# Fitting a nanobody to a Trifolium RNase H type-1 domain

The surface this nanobody covers is made of two helices, their adjoining loops and a β-strand. It belongs to an RNase H type-1 domain-containing protein from Trifolium.

Target sequence: MPASGWVCLNTDGASKGEAGASGCGGILQHDNGTWLAGFAKFLGNTTAYMAEIWGLYEGLCLARNLGITRLEVQVDSEALVKAIQGSNVGGNMYWNIMKKIQELLNLDWEIRLTHIYREANRCADILANMGSNLAANKMIYEEPPLEVRQVLFDDFRGVSLPRVVLM

Starting nanobody: EVQLAESGGGLVEPGGSLRLSCAASGRIESVLVMGWGRQAPGKQRELVATITEGGDTDYVDSVKGRFTISRDNAKNTVYLQMNSLKPEDTAVYYCNAKAILDDGTIVVSWGQGTQVTVSS

Folding the sequences together gives this model.
């Protein structure tokens, strides 16, 4: 890993219907957009929001296990970002996993967490949907699976070069 | 982004006291939580004390009754009064902040650290 940059984590959740088969997924990319790792996880039957929360939790765990020290986290759930901003830990059913997320965010690394539009989160969405269909409990991808390769190619062309700004 | 500037570390005898301070600066909308962590040689960093914007505090058991955290919200500054210091308190102490920037971004950052040494 280059010493100079931030790793970007994109996560998402997916659910089939209100309480159907659900999954989460995410992608870690170097600051130049190249693939570092990805994951997909089967969650059983749960809500779309719970799946998004699990996606963030699993993504943070993966980034930590890989030794990442500067992490930009991008999610497309406005509700999740607001929950993290408010430090809301009331007695609701999300409290336990949200507490774990808050603990992970506060480890010895640098975190920036932002909301992004759904259209900018396509790889994570694909991985989350793959998770909802997994026979295994979880998959870690050291290379991009086929399902995301076209989206990665399109994103790379759309970005061009990360730093070049001409006046 | 958030810059954290720590001060107050040093060398002290067992039973002595030190007061650490840390100011947060940047394009900050609010600082939700400020706190202190420490890392002793060969150990993982541990969170020592936190204080919320509303003044709620939390401490690790090993420092309860000896350390007091406080903050000045107008200056975005956190303080750690460390009394009855023991050799096992020897560590690099890091300021920590969870903040919302003026563009809505959530930032969790650590300072560069200040050395506290308690030696007999």
């Amino acid at each position: 890993m280059p010493a100079s940059g931030w790793v970007c984590l994109n996560t998402d959740g997916a659910s089939k219907g209100e309480a159907g088969a659900s999954g989460c997924g995410g992608i870690l990319q170097h600051d130049n957009g190249t693939w570092l790792a990805g994951f997909a996880k089967f969650l059983g039957n749960t809500t779309a929001y719970m799946a998004e929360i699990w996606g963030l939790y699993e993504g943070l765990c993966l980034a930590r296990n890989l030794g990442i020290t500067r992490l930009e986290v991008q999610v497309d759930s406005e509700a999740l970002v607001k929950a993290i901003q408010g430090s809301n830990v009331g007695g609701n059913m999300y409290w336990n996993i949200m507490k774990k997320i808050q603990e992970l965010l506060n480890l010895d690394w640098e975190i920036r967490l932002t909301h992004i539009y759904r259209e900018a989160n396509r790889c994570a969405d694909i991985l989350a949907n793959m998770g909802s269909n997994l026979a295994a409990n979880k998959m870690i991808y050291e290379e991009p699976p086929l399902e995301v390769r076209q989206v990665l190619f399109d994103d790379f062309r759309g970005v061009s070069l990360p730093r070049v700004v001409l006046m | 982004e958030v810059q954290l500037a720590e001060s107050g570390g040093g060398l002290v005898e067992p039973g002595g006291s030190l007061r650490l301070s840390c100011a947060a600066s940047g394009r900050i909308e609010s600082v939700l939580v400020m706190g202190w962590g420490r890392q002793a040689p060969g150990k993982q960093r541990e969170l020592v004390a936190t204080i919320t914007e509303g003044g709620d505090t939390d401490y690790v058991d090993s420092v309860k009754g000896r350390f007091t955290i406080s903050r000045d919200n107008a200056k975005n500054t956190v303080y750690l009064q460390m009394n009855s210091l023991k050799p096992e308190d020897t560590a690099v102490y890091y300021c920590n902040a969870k903040a919302i920037l003026d563009d809505g971004t959530i930032v969790v950052s650590w300072g560069q650290g200040t050395q506290v040494t308690v030696s007999s």

Residues are numbered sequentially along each chain, not by an antibody convention. Nothing here is measured in a laboratory: every structure and outcome is a computed prediction.

The binder's third complementarity-determining region (CDR3) supplies most of the starting contacts. Its Ile106 and Val108 pair backbone to backbone with target Leu113 and Ile111, while its Asn96 and Lys98 hydrogen-bond to the helices. Each variant is made from, and compared with, the best design so far, called the reference.

## CDR3 against the strand and helices

The Ile106→Val variant's engagement with the target likely remains about steady. Valine, one carbon smaller, keeps the packing against target Ile84 and Gln85 and the backbone bond to target Leu113, but loses side-chain contact with that leucine. This contact appears dispensable, and the starting design remains the reference.

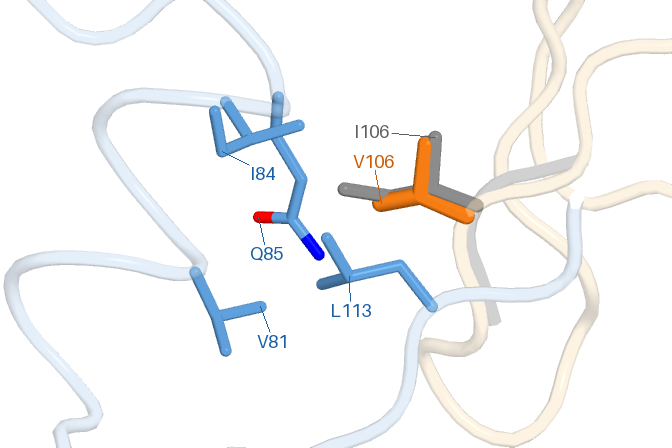
Ile106→Val, with the old side chain gray, the new one orange, and target Val81, Ile84, Gln85 and Leu113 blue. Only one of the repeated predictions is pictured each time, with dashes for its possible hydrogen bonds; the text follows the consensus of the predictions, so the two can differ.

When it comes to Ile100→Arg in CDR3, predicted binding gets worse. Isoleucine rests against target Gln85, whereas the arginine variant cannot be placed reliably. A long, charged side chain may be a poor substitute for compact packing, and Ile100 stays.

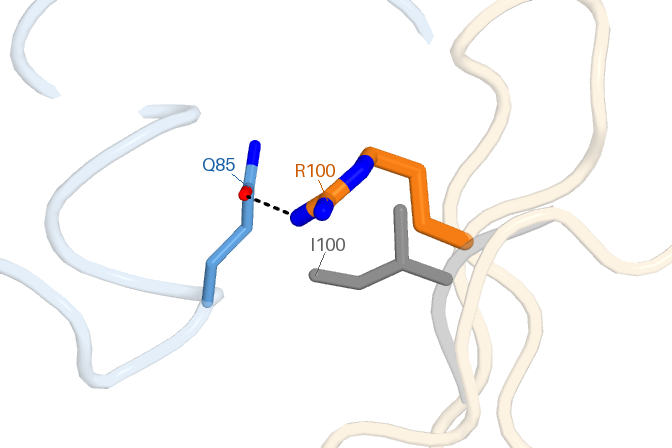
Ile100→Arg beside target Gln85.

Val108→Leu likely favors complex formation. Both residues lie against target Leu105, Asn106 and Ile111 and make the backbone bond to Ile111, so the larger leucine may simply fill this mostly nonpolar patch better. The gain comes although binder Gly104 loses its hydrogen bond to target Gln85, and binder Trp110 its packing against target Leu107. This variant becomes the reference.

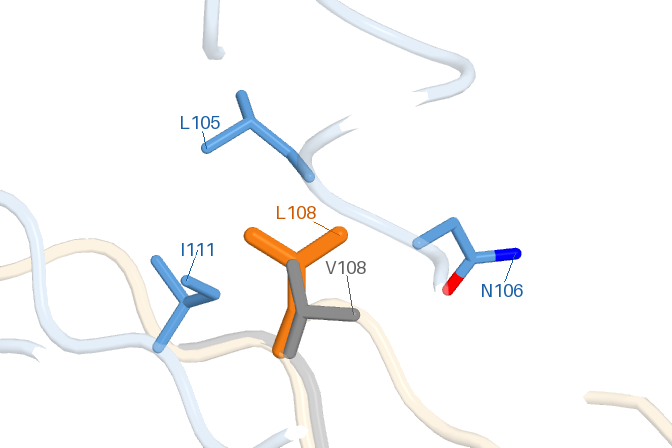
Val108→Leu with target Leu105, Asn106 and Ile111.

## CDR1, CDR2 and the contacts around target Gln85

The sequence containing Leu32→Asn and Thr52→Ser is predicted to bind more tightly. In CDR1, leucine lies against target Gln85, which asparagine only grazes. Position 52, in CDR2, has no lasting target contact with either side chain. Binder Gly104 regains its bond to target Gln85, while binder Ser109 loses one to target Glu110. These contacts do not clearly explain the gain, and neither change can be credited alone. Both enter the reference.

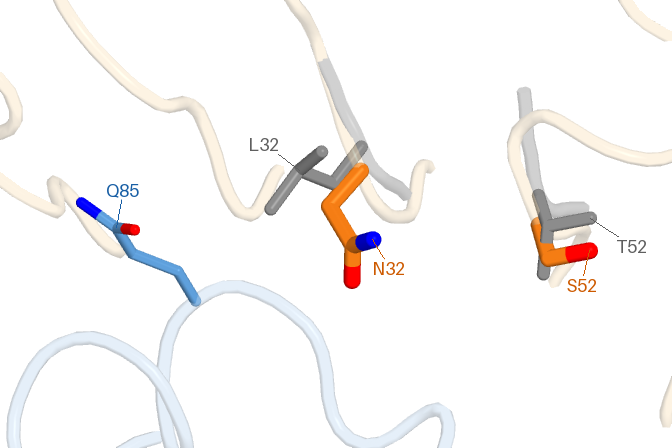
Leu32→Asn and Thr52→Ser, shown with target Gln85.

The binder bearing Lys98→Arg is predicted to underperform the reference by a wide margin. Lysine hydrogen-bonds to target Gln102 and the backbone of target Ile84, and lies along target Gln85. Arginine keeps the bonds but loses the packing, and binder Asn96 and Leu108 both lose contact with target Asn106. Since the charge is conserved, the broader guanidinium group may be disturbing the local fit. Lys98 stays.

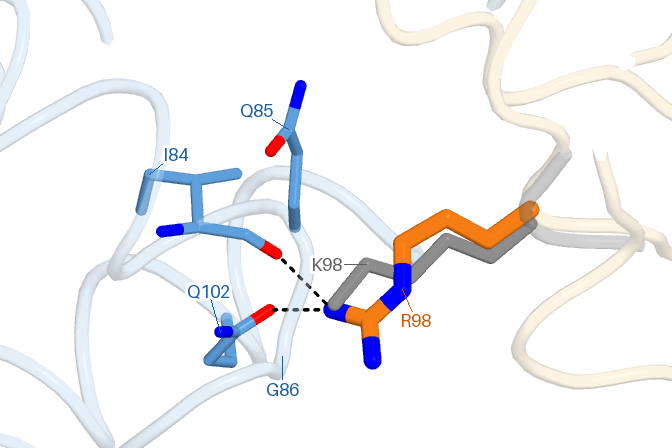
Lys98→Arg among target Ile84, Gln85, Gly86 and Gln102.

## Along the paired strands

Where Gly104→Leu is made in CDR3, modelled affinity is roughly preserved. Glycine's backbone bond to target Gln85 gives way to bonds with target Thr114 and His115, and the leucine side chain meets target Glu78 and His115. Neighboring binder residues also gain contacts, though Leu108 loses its contact with target Asn106. New contacts evidently need not bring a net benefit, and the reference is unchanged.

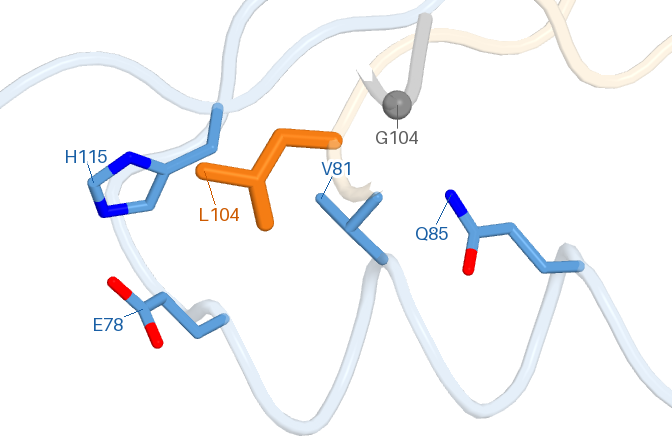
Gly104→Leu with target Glu78, Val81, Gln85 and His115.

The Ile106→Tyr variant's engagement with the target likely fades. Tyrosine retains isoleucine's contacts with target Ile84, Gln85 and Leu113, but the surroundings shift. Binder Lys98 leaves target Ile84 and Gln85 and bonds to target Asn106, which loses its bond to binder Asn96. The bulky ring may force this rearrangement, which contacts gained elsewhere do not offset. Ile106 stays.

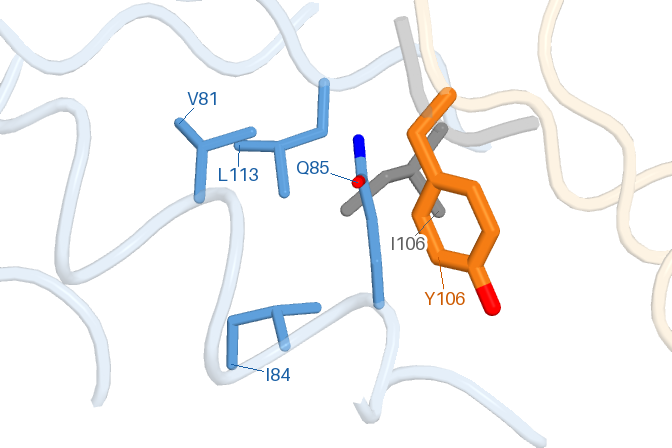
Ile106→Tyr with target Val81, Ile84, Gln85 and Leu113.

With the reversal Leu108→Val, predicted binding gets worse. Valine keeps the backbone bond to target Ile111 but, in this background, no longer packs against it. Packing also lapses between binder Lys98 and target Gln85, and between binder Trp110 and target Asp108. The result supports the idea that leucine's extra reach matters, and Leu108 is retained.

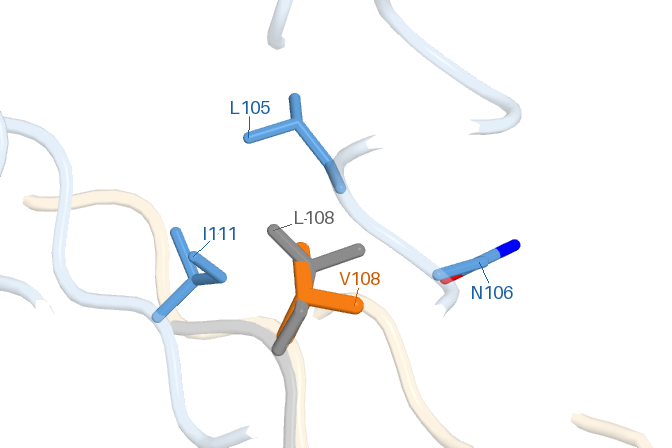
Leu108→Val with target Leu105, Asn106 and Ile111.

Together, Ile106→Trp and Val107→His likely disfavor complex formation strongly. In the reference, Ile106 sits against target Ile84, Gln85 and Leu113, while Val107 only brushes target Ile111 and Arg112. The variant has no dependable pose. Crowding by tryptophan would agree with the tyrosine result, but histidine may contribute too. Neither change is kept.

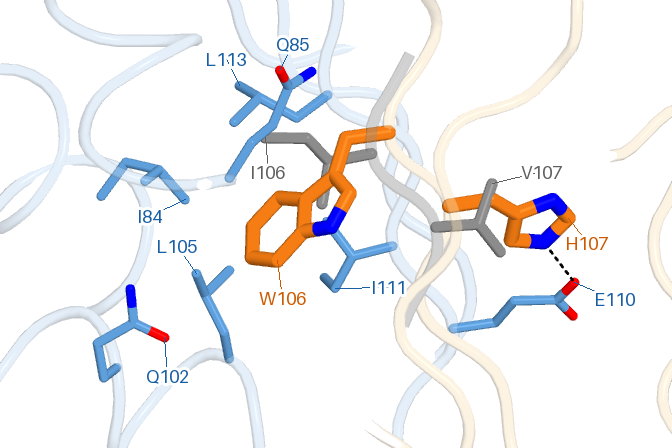
Ile106→Trp and Val107→His with target Ile84, Gln85, Gln102, Leu105, Glu110, Ile111 and Leu113.

## Facing the helices and the adjoining loop

The sequence containing Lys98→Arg and Leu101→Arg is predicted to bind far more loosely. Arg98 keeps the bond to target Gln102 but loses lysine's contacts with target Ile84 and Gln85, and binder Asn96 and Leu108 again part from target Asn106. At CDR3 position 101, a light touch on target Arg112 becomes a close approach of positive charges. Repulsion may add a penalty, although Lys98→Arg is already very costly alone. The reference stands.

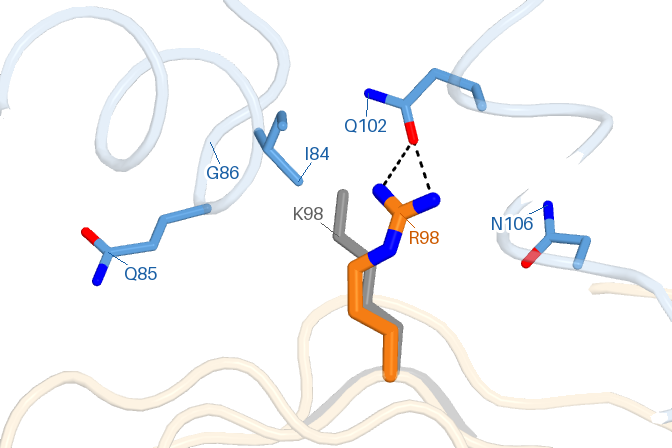
Lys98→Arg with target Ile84, Gln85, Gly86, Gln102 and Asn106.

The binder bearing Lys98→Gln and Ile106→Met is computed to fall far short of the reference. Both original residues touch target Ile84 and Gln85, and no trustworthy pose shows what their replacements do. Glutamine removes a positive charge, and methionine exchanges a branched side chain for a flexible one. Their effects cannot be separated, and both are dropped.

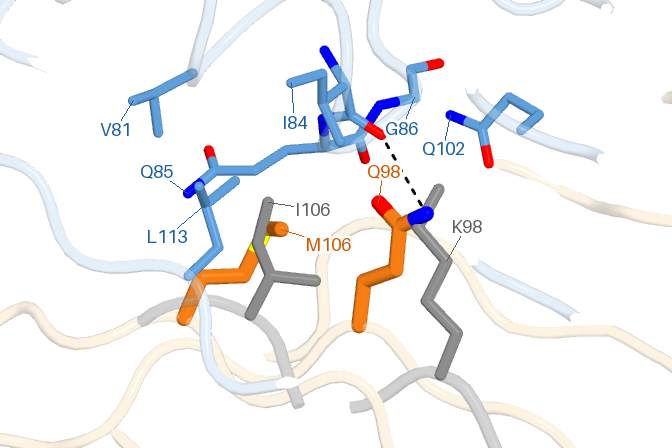
Lys98→Gln and Ile106→Met with target Val81, Ile84, Gln85, Gly86, Gln102 and Leu113.

Where Ile100→Leu is made, expected affinity slips. Leucine still rests on target Gln85, but binder Lys98 and Gly104 lose their contacts with that residue, and binder Leu108 loses target Asn106. New contacts with target Gly86 and Val81 do not compensate. As the two side chains are isomers, the position of the branch probably matters. Ile100 stays.

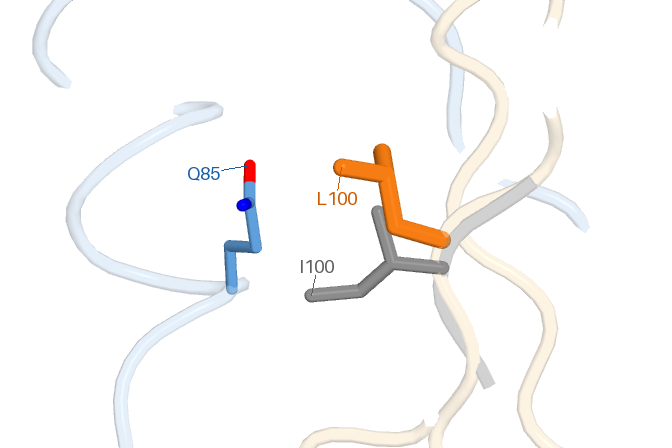
Ile100→Leu beside target Gln85.

The Asn96→Glu variant's engagement with the target likely fades sharply. The binder's asparagine hydrogen-bonds to target Asn106, while the variant's placement is too uncertain to interpret. Glutamate is longer, negatively charged and unable to donate a side-chain hydrogen bond, any of which could spoil the pairing. Asn96 is retained.

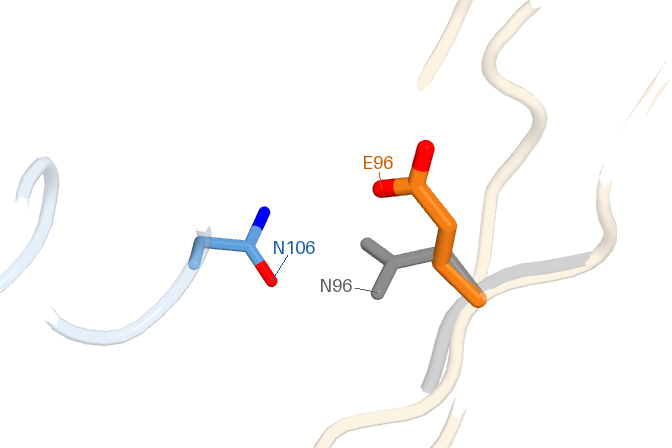
Asn96→Glu near target Asn106, with the variant laid onto the earlier design's pose.

When it comes to Val33→Thr in CDR1, predicted binding gets better. Valine makes no persistent target contact, and the similarly shaped threonine just grazes target Ser87. Binder Lys98 gains a hydrogen bond to the backbone of target Gly86, while binder Leu108 loses contact with target Asn106. The hydroxyl may suit this polar edge and help the lysine settle. This variant becomes the reference.

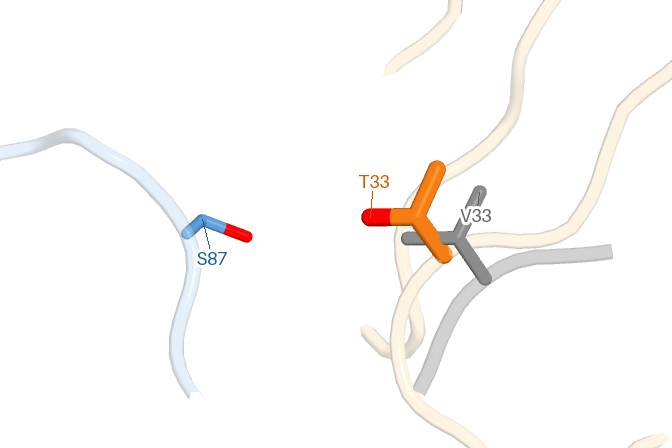
Val33→Thr beside target Ser87.

Lys98→Tyr likely disfavors complex formation to a large degree. Tyrosine lies against target Ile84 and Gln85 and still bonds to target Gln102, but lysine's bonds to the backbone of target Ile84 and Gly86 disappear. Although CDR1 gains contacts with target Gln85, binder Ile100 and Gly104 lose theirs, and framework Arg45 leaves target Asp108. A rigid, neutral ring apparently cannot replace the slender chain and its ammonium tip. Lys98 stays.

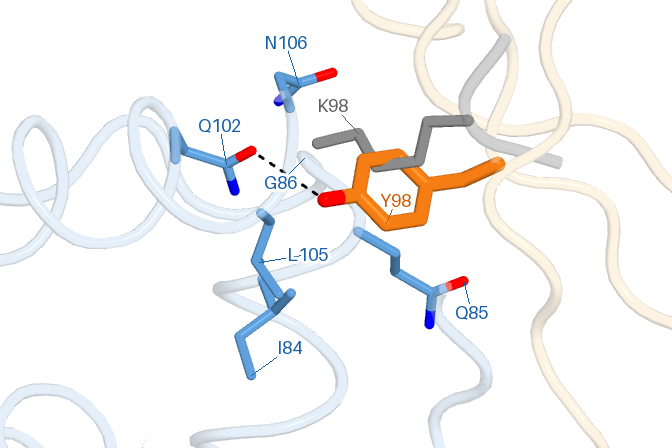
Lys98→Tyr with target Ile84, Gln85, Gly86, Gln102, Leu105 and Asn106.

## The whole interface

The best design carries Leu32→Asn, Val33→Thr, Thr52→Ser and Val108→Leu, and is predicted to bind far better than the start.

Final sequence: EVQLAESGGGLVEPGGSLRLSCAASGRIESVNTMGWGRQAPGKQRELVATISEGGDTDYVDSVKGRFTISRDNAKNTVYLQMNSLKPEDTAVYYCNAKAILDDGTIVLSWGQGTQVTVSS

Its confidently modelled interface preserves the strand pairing. In addition, binder Asn32 rests against target Gly86, and binder Glu1 forms a salt bridge with target Arg112.

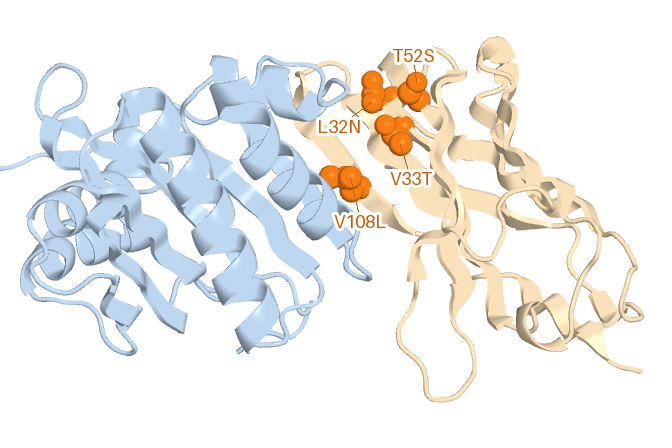
The final complex, with the target pale blue, the binder pale orange and side chains that differ from the start as orange spheres.

For this target, the predictions favor a CDR3 that pairs with the backbone of target Ile111 and Leu113 and presents medium-sized aliphatic side chains: isoleucine at binder position 100, isoleucine or valine at 106, and leucine at 108. They also favor specific polar partners, with binder Asn96 facing target Asn106, and binder Lys98 reaching target Gln102 and the backbone of target Ile84 and Gly86. At the margin they prefer small polar residues in the binder: Thr33, and Asn32 with Ser52, which are tested only together.

The changes to avoid are arginine or tyrosine at binder position 98, glutamate at 96, arginine or leucine at 100, and aromatic bulk at 106. Even a replacement of the same charge or size can weaken predicted binding, so side-chain shape deserves as much attention as chemical class.